# Editing a minibinder against a Hydra Fas-associated death domain protein-like target

The surface covered by the binder lies mostly toward the C-terminus of the target, a Fas-associated death domain protein-like sequence from Hydra vulgaris. It is largely helical, mixes charged and hydrophobic side chains, and runs into a terminal loop. The binder is an 80-residue miniprotein. All structures and effects described here are computed, and none has been confirmed by experiment.

Target sequence: MNYSIPKEDNIFQNGEFIQKVCEKIGKNWKELGRYLGVDEDDLDTIEEDEKGVVKRANAVIKKWKQKNENPTIEQLCEALRKIPRNDIIQYVEKLADCHLISIGI

Starting binder: MLEKIKRLIKRTILVLKMNIRMTISMIKNRIEKYKKAGKKGGKYLKALPKEIIQDLKNLPRKTKRVFRIAKNQLKKILAQ

Predicted complex (target, then binder):
Amino acid sequence: MNYSIPKEDNIFQNGEFIQKVCEKIGKNWKELGRYLGVDEDDLDTIEEDEKGVVKRANAVIKKWKQKNENPTIEQLCEALRKIPRNDIIQYVEKLADCHLISIGI
Amino acid sequence: MLEKIKRLIKRTILVLKMNIRMTISMIKNRIEKYKKAGKKGGKYLKALPKEIIQDLKNLPRKTKRVFRIAKNQLKKILAQ
């Protein structure tokens, strides 16, 4: 049977979570995109079209979600480890747990 | 108050189950890489036990964090 998280529980559809993560990623948005598998052409377009590192990080995650049928926290954290930004990994994991536990409370 | 506590328990169990499933999936994927490498899997074999041990160690840490979060949420519910 399907063991996927229900769509309302999908953390990558939560705008507040995405915004907070993007704020932490900051200047590393392009490195994140590379390790998430976003094409260099798309990264260059994002750099031209978006002003500011937070919006650029948001665009990177949006492009990654478009190309990935099943985005996971583990995939995001693996990319963060390769940058490396282990400090963000701990933050992302805590934030995801807090959000998922708090839904409907 | 009671409905919020029931929901908190259900959400906490959901997150615990999710973290366990993800850990199992990660271990399965590591073993699958080793099987696909066959006789040429020497470098994967040397790293495999360490990687699985780390996955297993990460699960208790994640579990402790989930209970800490749940405890804090319970405190907020009881303060209302």

Initially, binder Val15, Met18 and Ile69 lie against the target stretch from Asp97 to Ile101. Binder Arg11 and Arg65 form salt bridges, while Arg7, Leu8 and Ile77 meet the terminal loop. Edits always refer to the binder, and each round is compared with the running best, at first the starting design.

## Round 1

L8A with R65N is predicted to weaken binding. Binder Leu8 rests against target Ile105, and Arg65 forms salt bridges with target Glu93 and Asp97. Alanine offers less hydrophobic surface and asparagine has no charge, so either could contribute. The variant cannot be placed reliably on the target, leaving its contacts unknown.

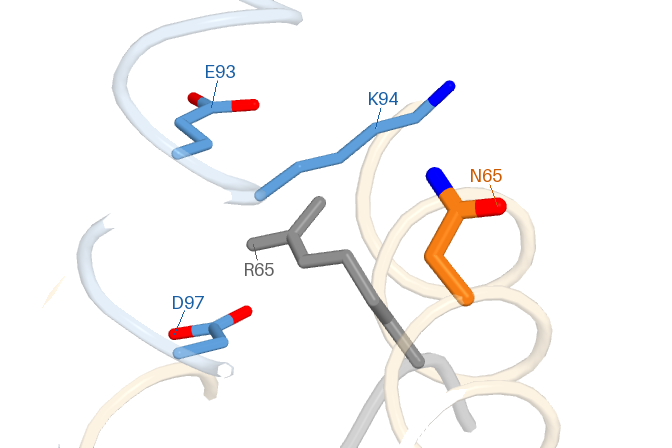
R65N near target Glu93, Lys94 and Asp97, with the old side chain gray, the new one orange and target residues blue. Here and below, any dashes link polar atoms that lie close in one sampled model; the discussion ignores those that don't recur across predictions.

## Round 2

M18I and V66Y bring a large predicted loss. Binder Met18 touches target Leu100, while Val66 only grazes target Asp97 and Ile101. Branched isoleucine may lack methionine's reach, or tyrosine may crowd the interface, but the modelled complex is too uncertain to tell.

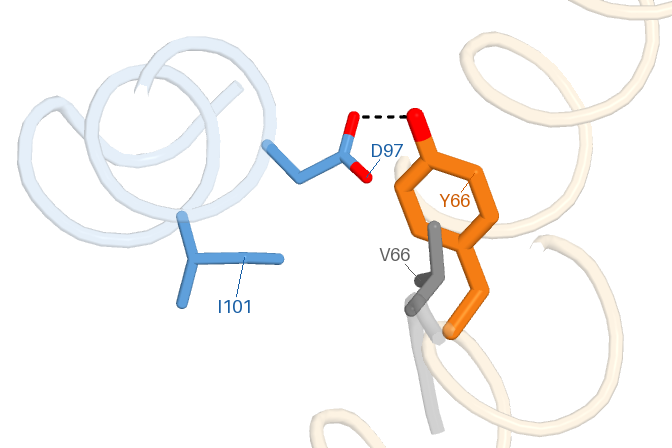
V66Y beside target Asp97 and Ile101.

## Round 3

The variant carrying R7H and V15I is predicted to bind more weakly, and its position is unresolved. Binder Arg7 lies along target Gly104 and Ile105, and Val15 nestles against target Asp97, Leu100 and Ile101. Even one added carbon might disturb such a fit, although the shorter histidine could also matter.

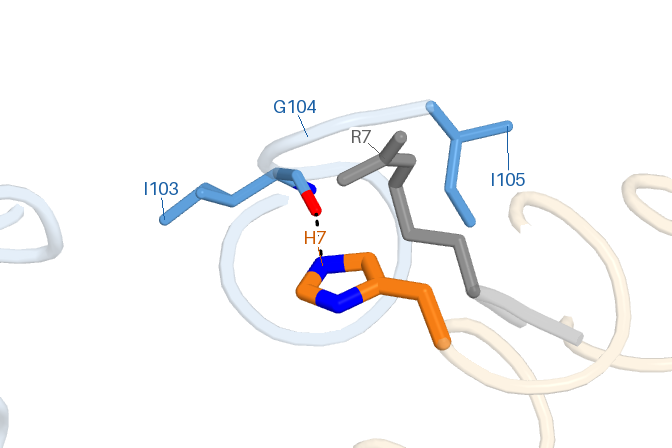
R7H with target Ile103, Gly104 and Ile105.

## Round 4

Together, R7N, L8V and K62F are predicted to diminish binding sharply. The first two shorten binder side chains that meet target Ile105. The third replaces a lysine at the fringe of target Glu93 with an uncharged ring. Either kind of change may be costly, and no dependable arrangement emerges to distinguish them.

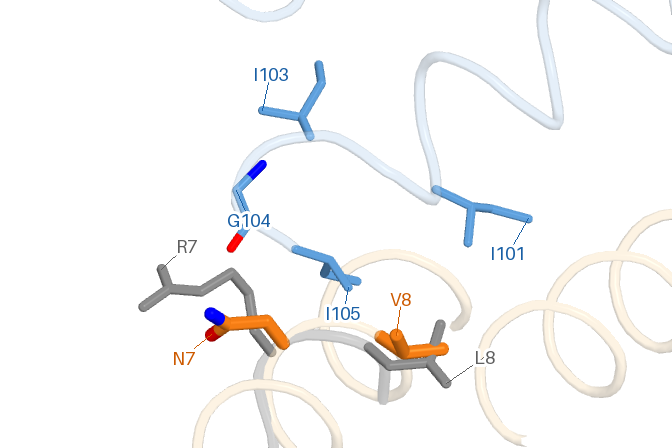
R7N and L8V, overlaid on the earlier pose, near target Ile101 and Ile103 to Ile105.

## Round 5

V15L with R65E is predicted to weaken binding greatly. The new contacts are uncertain, but glutamate would put negative charge where binder Arg65 pairs with target Glu93 and Asp97, making repulsion plausible. Leucine also enlarges the side chain facing target Leu100 and Ile101.

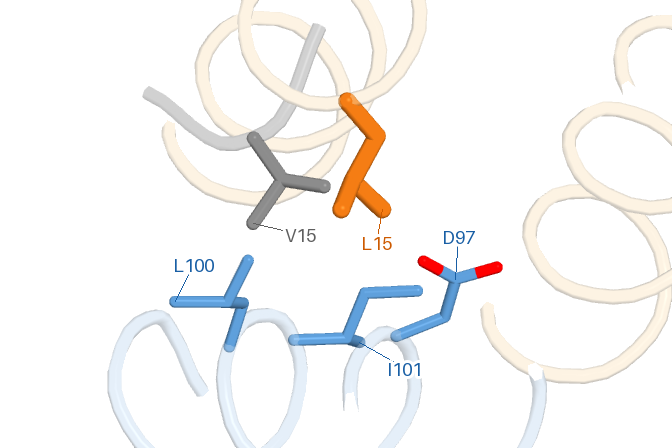
V15L against target Asp97, Leu100 and Ile101.

## Round 6

A large predicted loss follows R11W and Q73S, with no trustworthy placement of the binder. Its Arg11 forms a salt bridge with target Asp9 and a hydrogen bond to the Leu100 backbone, while its Gln73 hydrogen-bonds to target Ser102. Bulky tryptophan and short serine may be unable to reproduce these bonds.

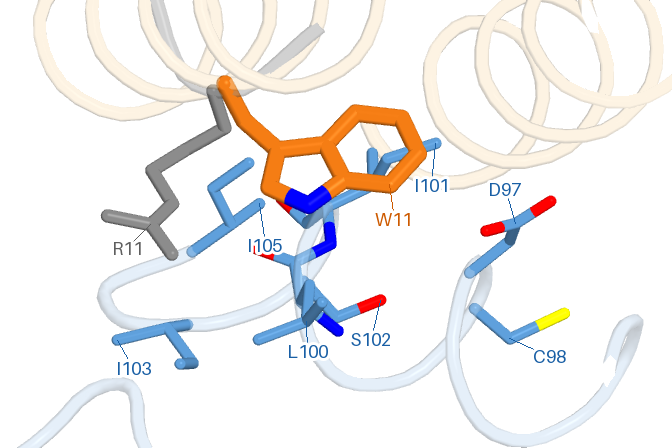
R11W, overlaid on the earlier pose, with target residues including Leu100, Ile101 and Ile103.

## Round 7

With K62R and I69N, the binder is predicted to bind far more weakly. The first edit preserves the charge near target Glu93. The second puts a small amide where binder Ile69 covers target Asp97, Cys98 and Ile101. Lost hydrophobic contact is a reasonable guess, though the model cannot settle on a complex. The starting design remains the running best.

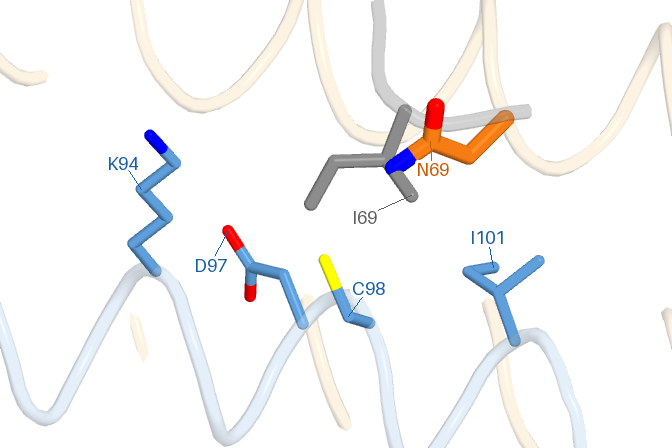
I69N near target Lys94, Asp97, Cys98 and Ile101.

## Round 8

K33E and V66I are predicted to boost binding greatly, and both are carried forward. Binder Lys33 has no stable partner, whereas Glu33 forms a salt bridge with target Arg81, despite lying near the negative target Glu78. Ile66, like valine, only brushes target Asp97 and Ile101, so the charge reversal seems the likelier cause.

Elsewhere, binder Arg11 gains a hydrogen bond to the target Ile103 backbone, Asn19 bonds to target Asp97, and Arg21 pairs with target Glu74. Binder Arg7 loses its side-on contact with target Gly104.

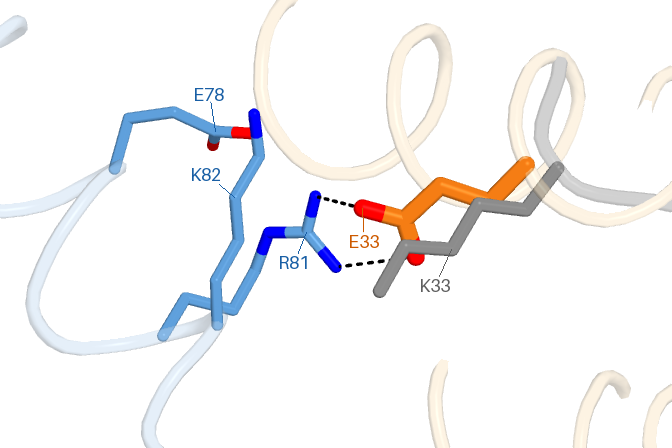
K33E near target Glu78, Arg81 and Lys82, with the old binder overlaid on the new pose.

## Round 9

I66F and Q73L produce a large predicted loss, so the round 8 design stays. Binder Phe66 meets target Asp97 and Ile101 more fully, and Leu73 touches target Ile101 and Ser102 but loses the hydrogen bond to the latter. Binder Arg11, Val15 and Met18 each lose a contact as well, suggesting that the added bulk shifts the interface.

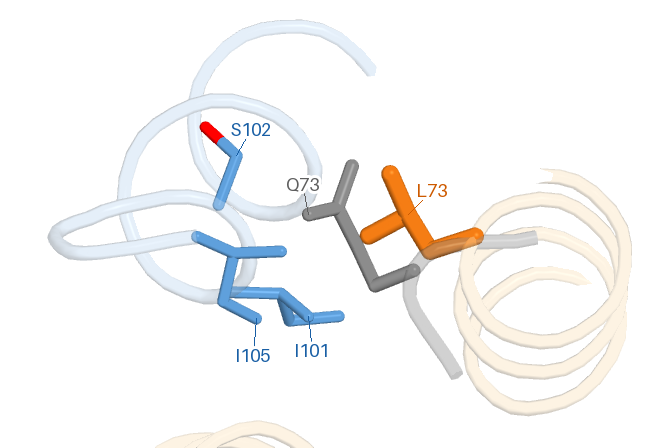
Q73L with target Ile101, Ser102 and Ile105.

## Round 10

R11K paired with V15I is predicted to diminish binding substantially. Binder Lys11 keeps the backbone hydrogen bonds to target Leu100 and Ile103 but no longer lies against Ile101 and Ile103. Binder Ile15 loses contact with target Asp97, and the Asn19 and Arg21 bonds gained in round 8 vanish. These chemically conservative edits appear to unsettle a close fit.

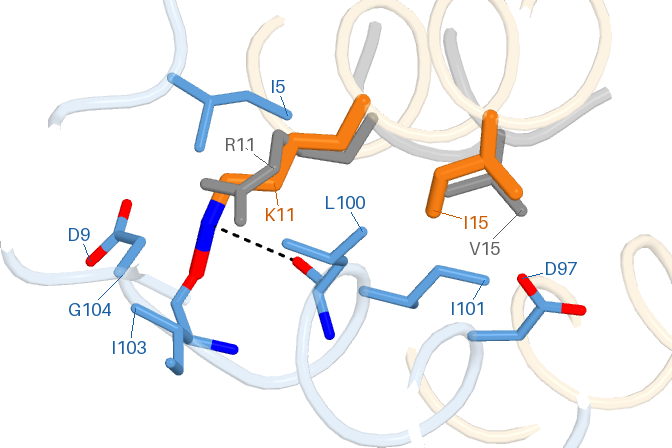
R11K and V15I with target residues including Asp97, Leu100, Ile101 and Ile103.

## Round 11

R30V and R65W give a predicted loss. Valine removes a positive charge beside target Arg81 but hardly reaches that residue, and binder Met26 also loses touch with it. Binder Trp65 stays against target Lys94 and bonds to its backbone, yet gives up the Asp97 salt bridge. The new contacts apparently do not make up for the old.

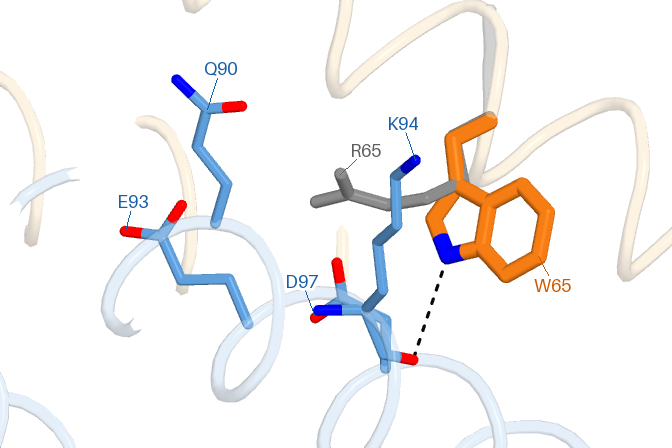
R65W among target Gln90, Glu93, Lys94 and Asp97.

## Round 12

The combination of E33Y and R65L is predicted to bind much more weakly and yields no reliable complex. It removes the binder charges that pair with target Arg81 and Asp97. Neither tyrosine nor leucine can form a salt bridge, which may explain the result.

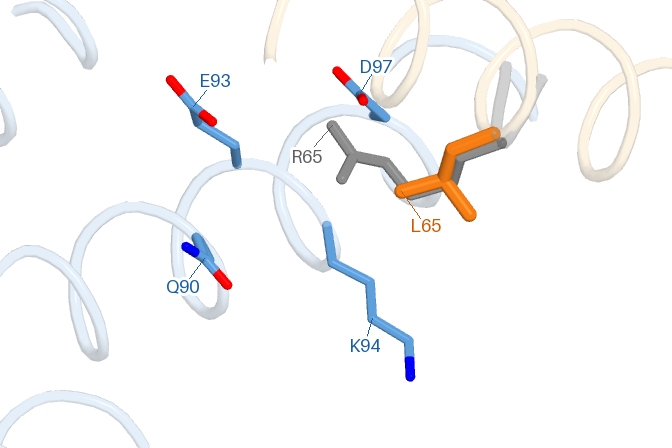
R65L, overlaid on the earlier pose, near target Gln90, Glu93, Lys94 and Asp97.

## Round 13

R30D, E33K and I66V are predicted to weaken binding. Binder Asp30 and Asp55 now pair with target Arg81, while Lys33 has no lasting partner and Val66 remains marginal. Binder Asn19 loses its bond to target Asp97, and Asn29 leaves target Glu78. The location of the acid facing Arg81 may therefore matter.

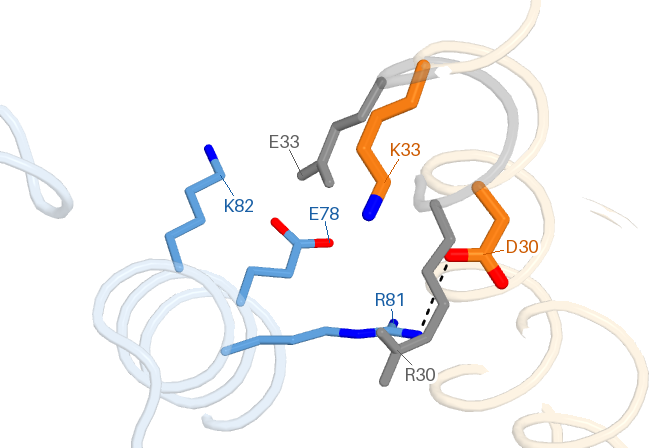
R30D and E33K near target Glu78, Arg81 and Lys82.

## Round 14

For R11L with R65H, the predicted loss is large and the binder's placement uncertain. Leucine's side chain cannot hydrogen-bond to the backbone of target Leu100 and Ile103. Histidine, shorter and mostly neutral, is probably a poor substitute for arginine opposite target Asp97.

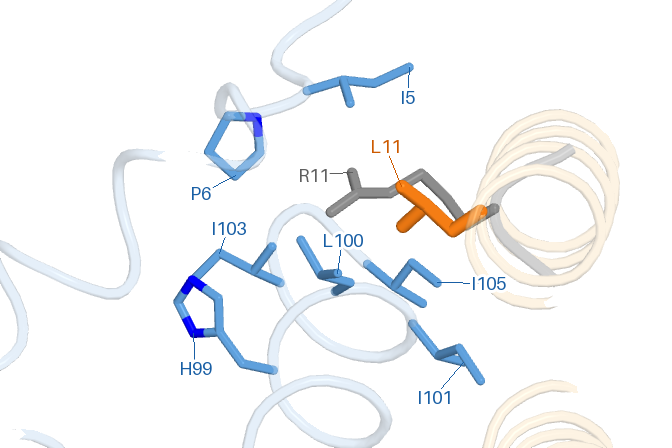
R11L, overlaid on the earlier pose, with target residues including Leu100, Ile101 and Ile103.

## Round 15

R7W, R11N and M18R leave predicted binding about unchanged and are not kept. Binder Trp7 loses arginine's hydrogen bond to the target Gly104 backbone and finds no consistent partner. Binder Asn11 preserves both backbone bonds at its position. Binder Arg18 trades contact with target Leu100 for a salt bridge to Asp97, a bond to the Ala96 backbone and contact with Glu74, while binder Ile69 leaves Asp97. Gains and losses may cancel.

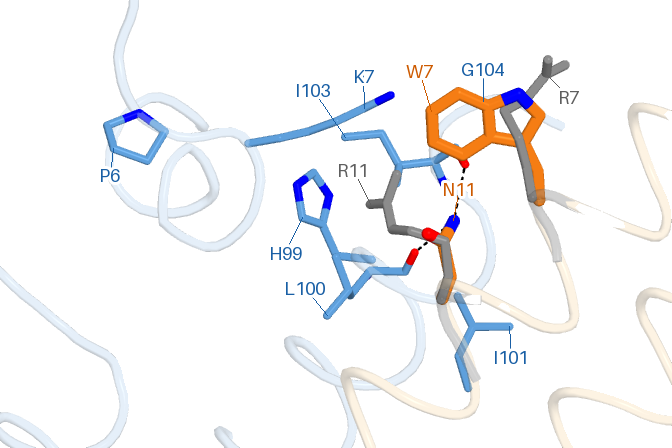
R11N and R7W with target residues including Leu100, Ile101, Ile103 and Gly104.

## Round 16

R30F with E33K is predicted to diminish binding. Binder Phe30 loses arginine's contact with target Arg81, and Lys33 merely skims target Lys82. Binder Asp55 again pairs with Arg81, apparently without replacing Glu33. This supports a preference for glutamate at position 33, although the edit is not isolated.

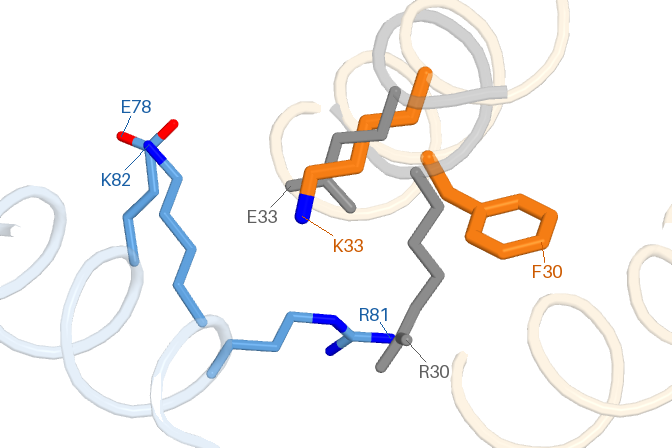
E33K and R30F near target Glu78, Arg81 and Lys82.

## Round 17

E3D and M18V result in a predicted loss. Neither acid at binder position 3 makes a persistent target contact, while Val18 loses methionine's contact with target Leu100. Together with the isoleucine in round 2, this suggests that short, branched side chains lack the reach needed at position 18.

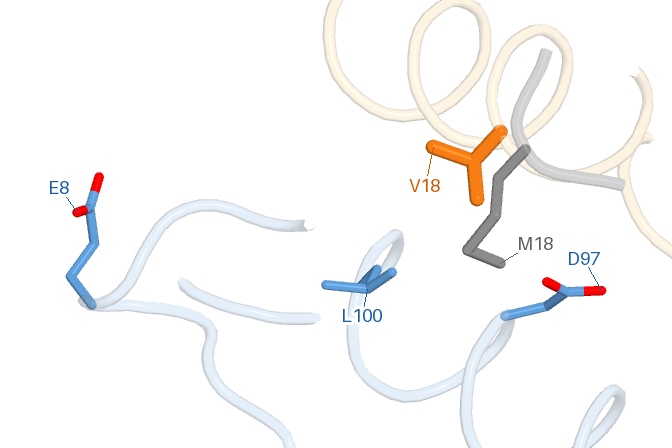
M18V near target Glu8, Asp97 and Leu100.

## Round 18

R7W, M18R and I69H are predicted to strengthen binding, and this variant becomes the running best. Binder Trp7 exchanges the bond to target Gly104 for contact with target Tyr3. Binder Arg18 again engages target Ala96, Asp97 and Glu74, and also touches Glu8, which now pairs with binder Arg21.

Binder His69 leaves target Asp97, keeps contact with Cys98 and Ile101, and takes over the Ser102 hydrogen bond from binder Gln73. Its ring may supply covering surface that asparagine lacks in round 7. Round 15 shares the other two edits but also changes position 11, so histidine cannot take sole credit.

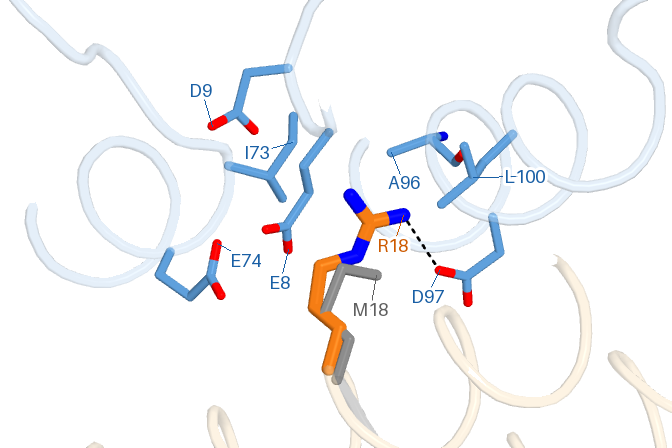
M18R with target residues including Glu8, Glu74, Ala96 and Asp97.

## Round 19

With R11N and I66V, the design is predicted to bind more tightly, and both edits are kept. Binder Asn11 hydrogen-bonds to the backbone of target Leu100, Ile101 and Ile103, whereas arginine in the running best bonds only to Leu100. A compact amide seems well suited to this turn from helix into loop. Binder Val66 now rests against target Asp97, and Lys4 and Leu8 meet target Ile105, while Trp7 leaves target Tyr3. The neutral result in round 15 suggests that any benefit of Asn11 depends on its context.

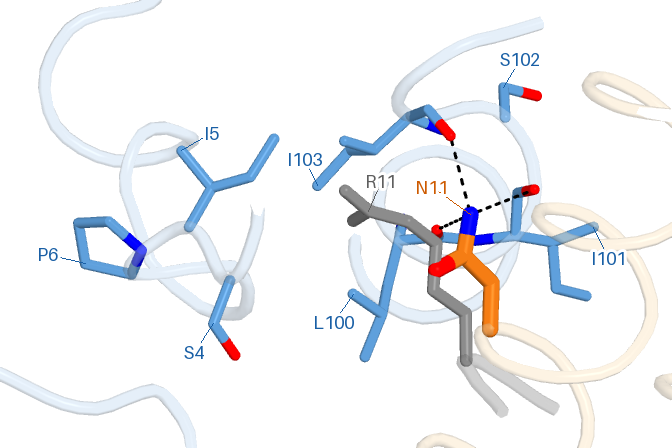
R11N with target residues including Leu100, Ile101, Ser102 and Ile103.

## What the target favors

The round 19 design is the best overall, with a confidently modelled interface and a large predicted gain over the start. It carries R7W, R11N, M18R, K33E and I69H, with position 66 back to valine.

Final binder: MLEKIKWLIKNTILVLKRNIRMTISMIKNRIEEYKKAGKKGGKYLKALPKEIIQDLKNLPRKTKRVFRHAKNQLKKILAQ

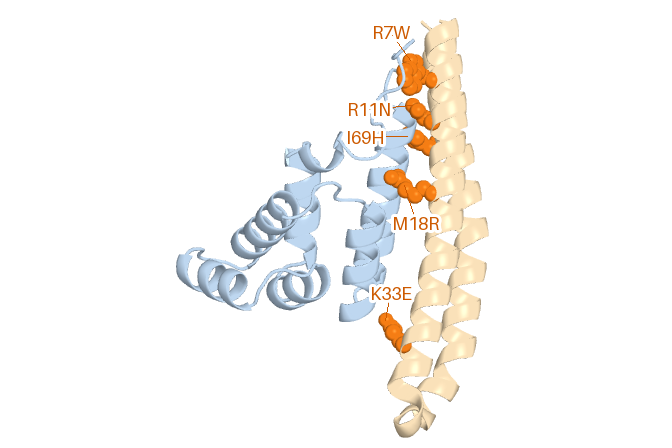
The final complex, with the target pale blue, the binder pale orange and side chains that differ from the start as orange spheres.

The predictions favor complementary charge along the target's helices: binder Arg18 and Arg65, supported by Asn19, at target Asp97, binder Arg21 at target Glu74, and binder Glu33 at target Arg81. Around target Leu100 and Ile101, they favor a small valine at binder position 15, an asparagine at 11 that bonds to the backbone, and a histidine ring at 69. Binder Trp7, Leu8 and Ile77 provide hydrophobic cover for the terminal loop.

The predictions disfavor replacing binder Arg65 or Glu33, enlarging position 15, placing an aromatic ring at 66, a short branched residue at 18, or leucine, tryptophan or lysine at 11. Because every round combines edits, these preferences are inferences from groups of changes.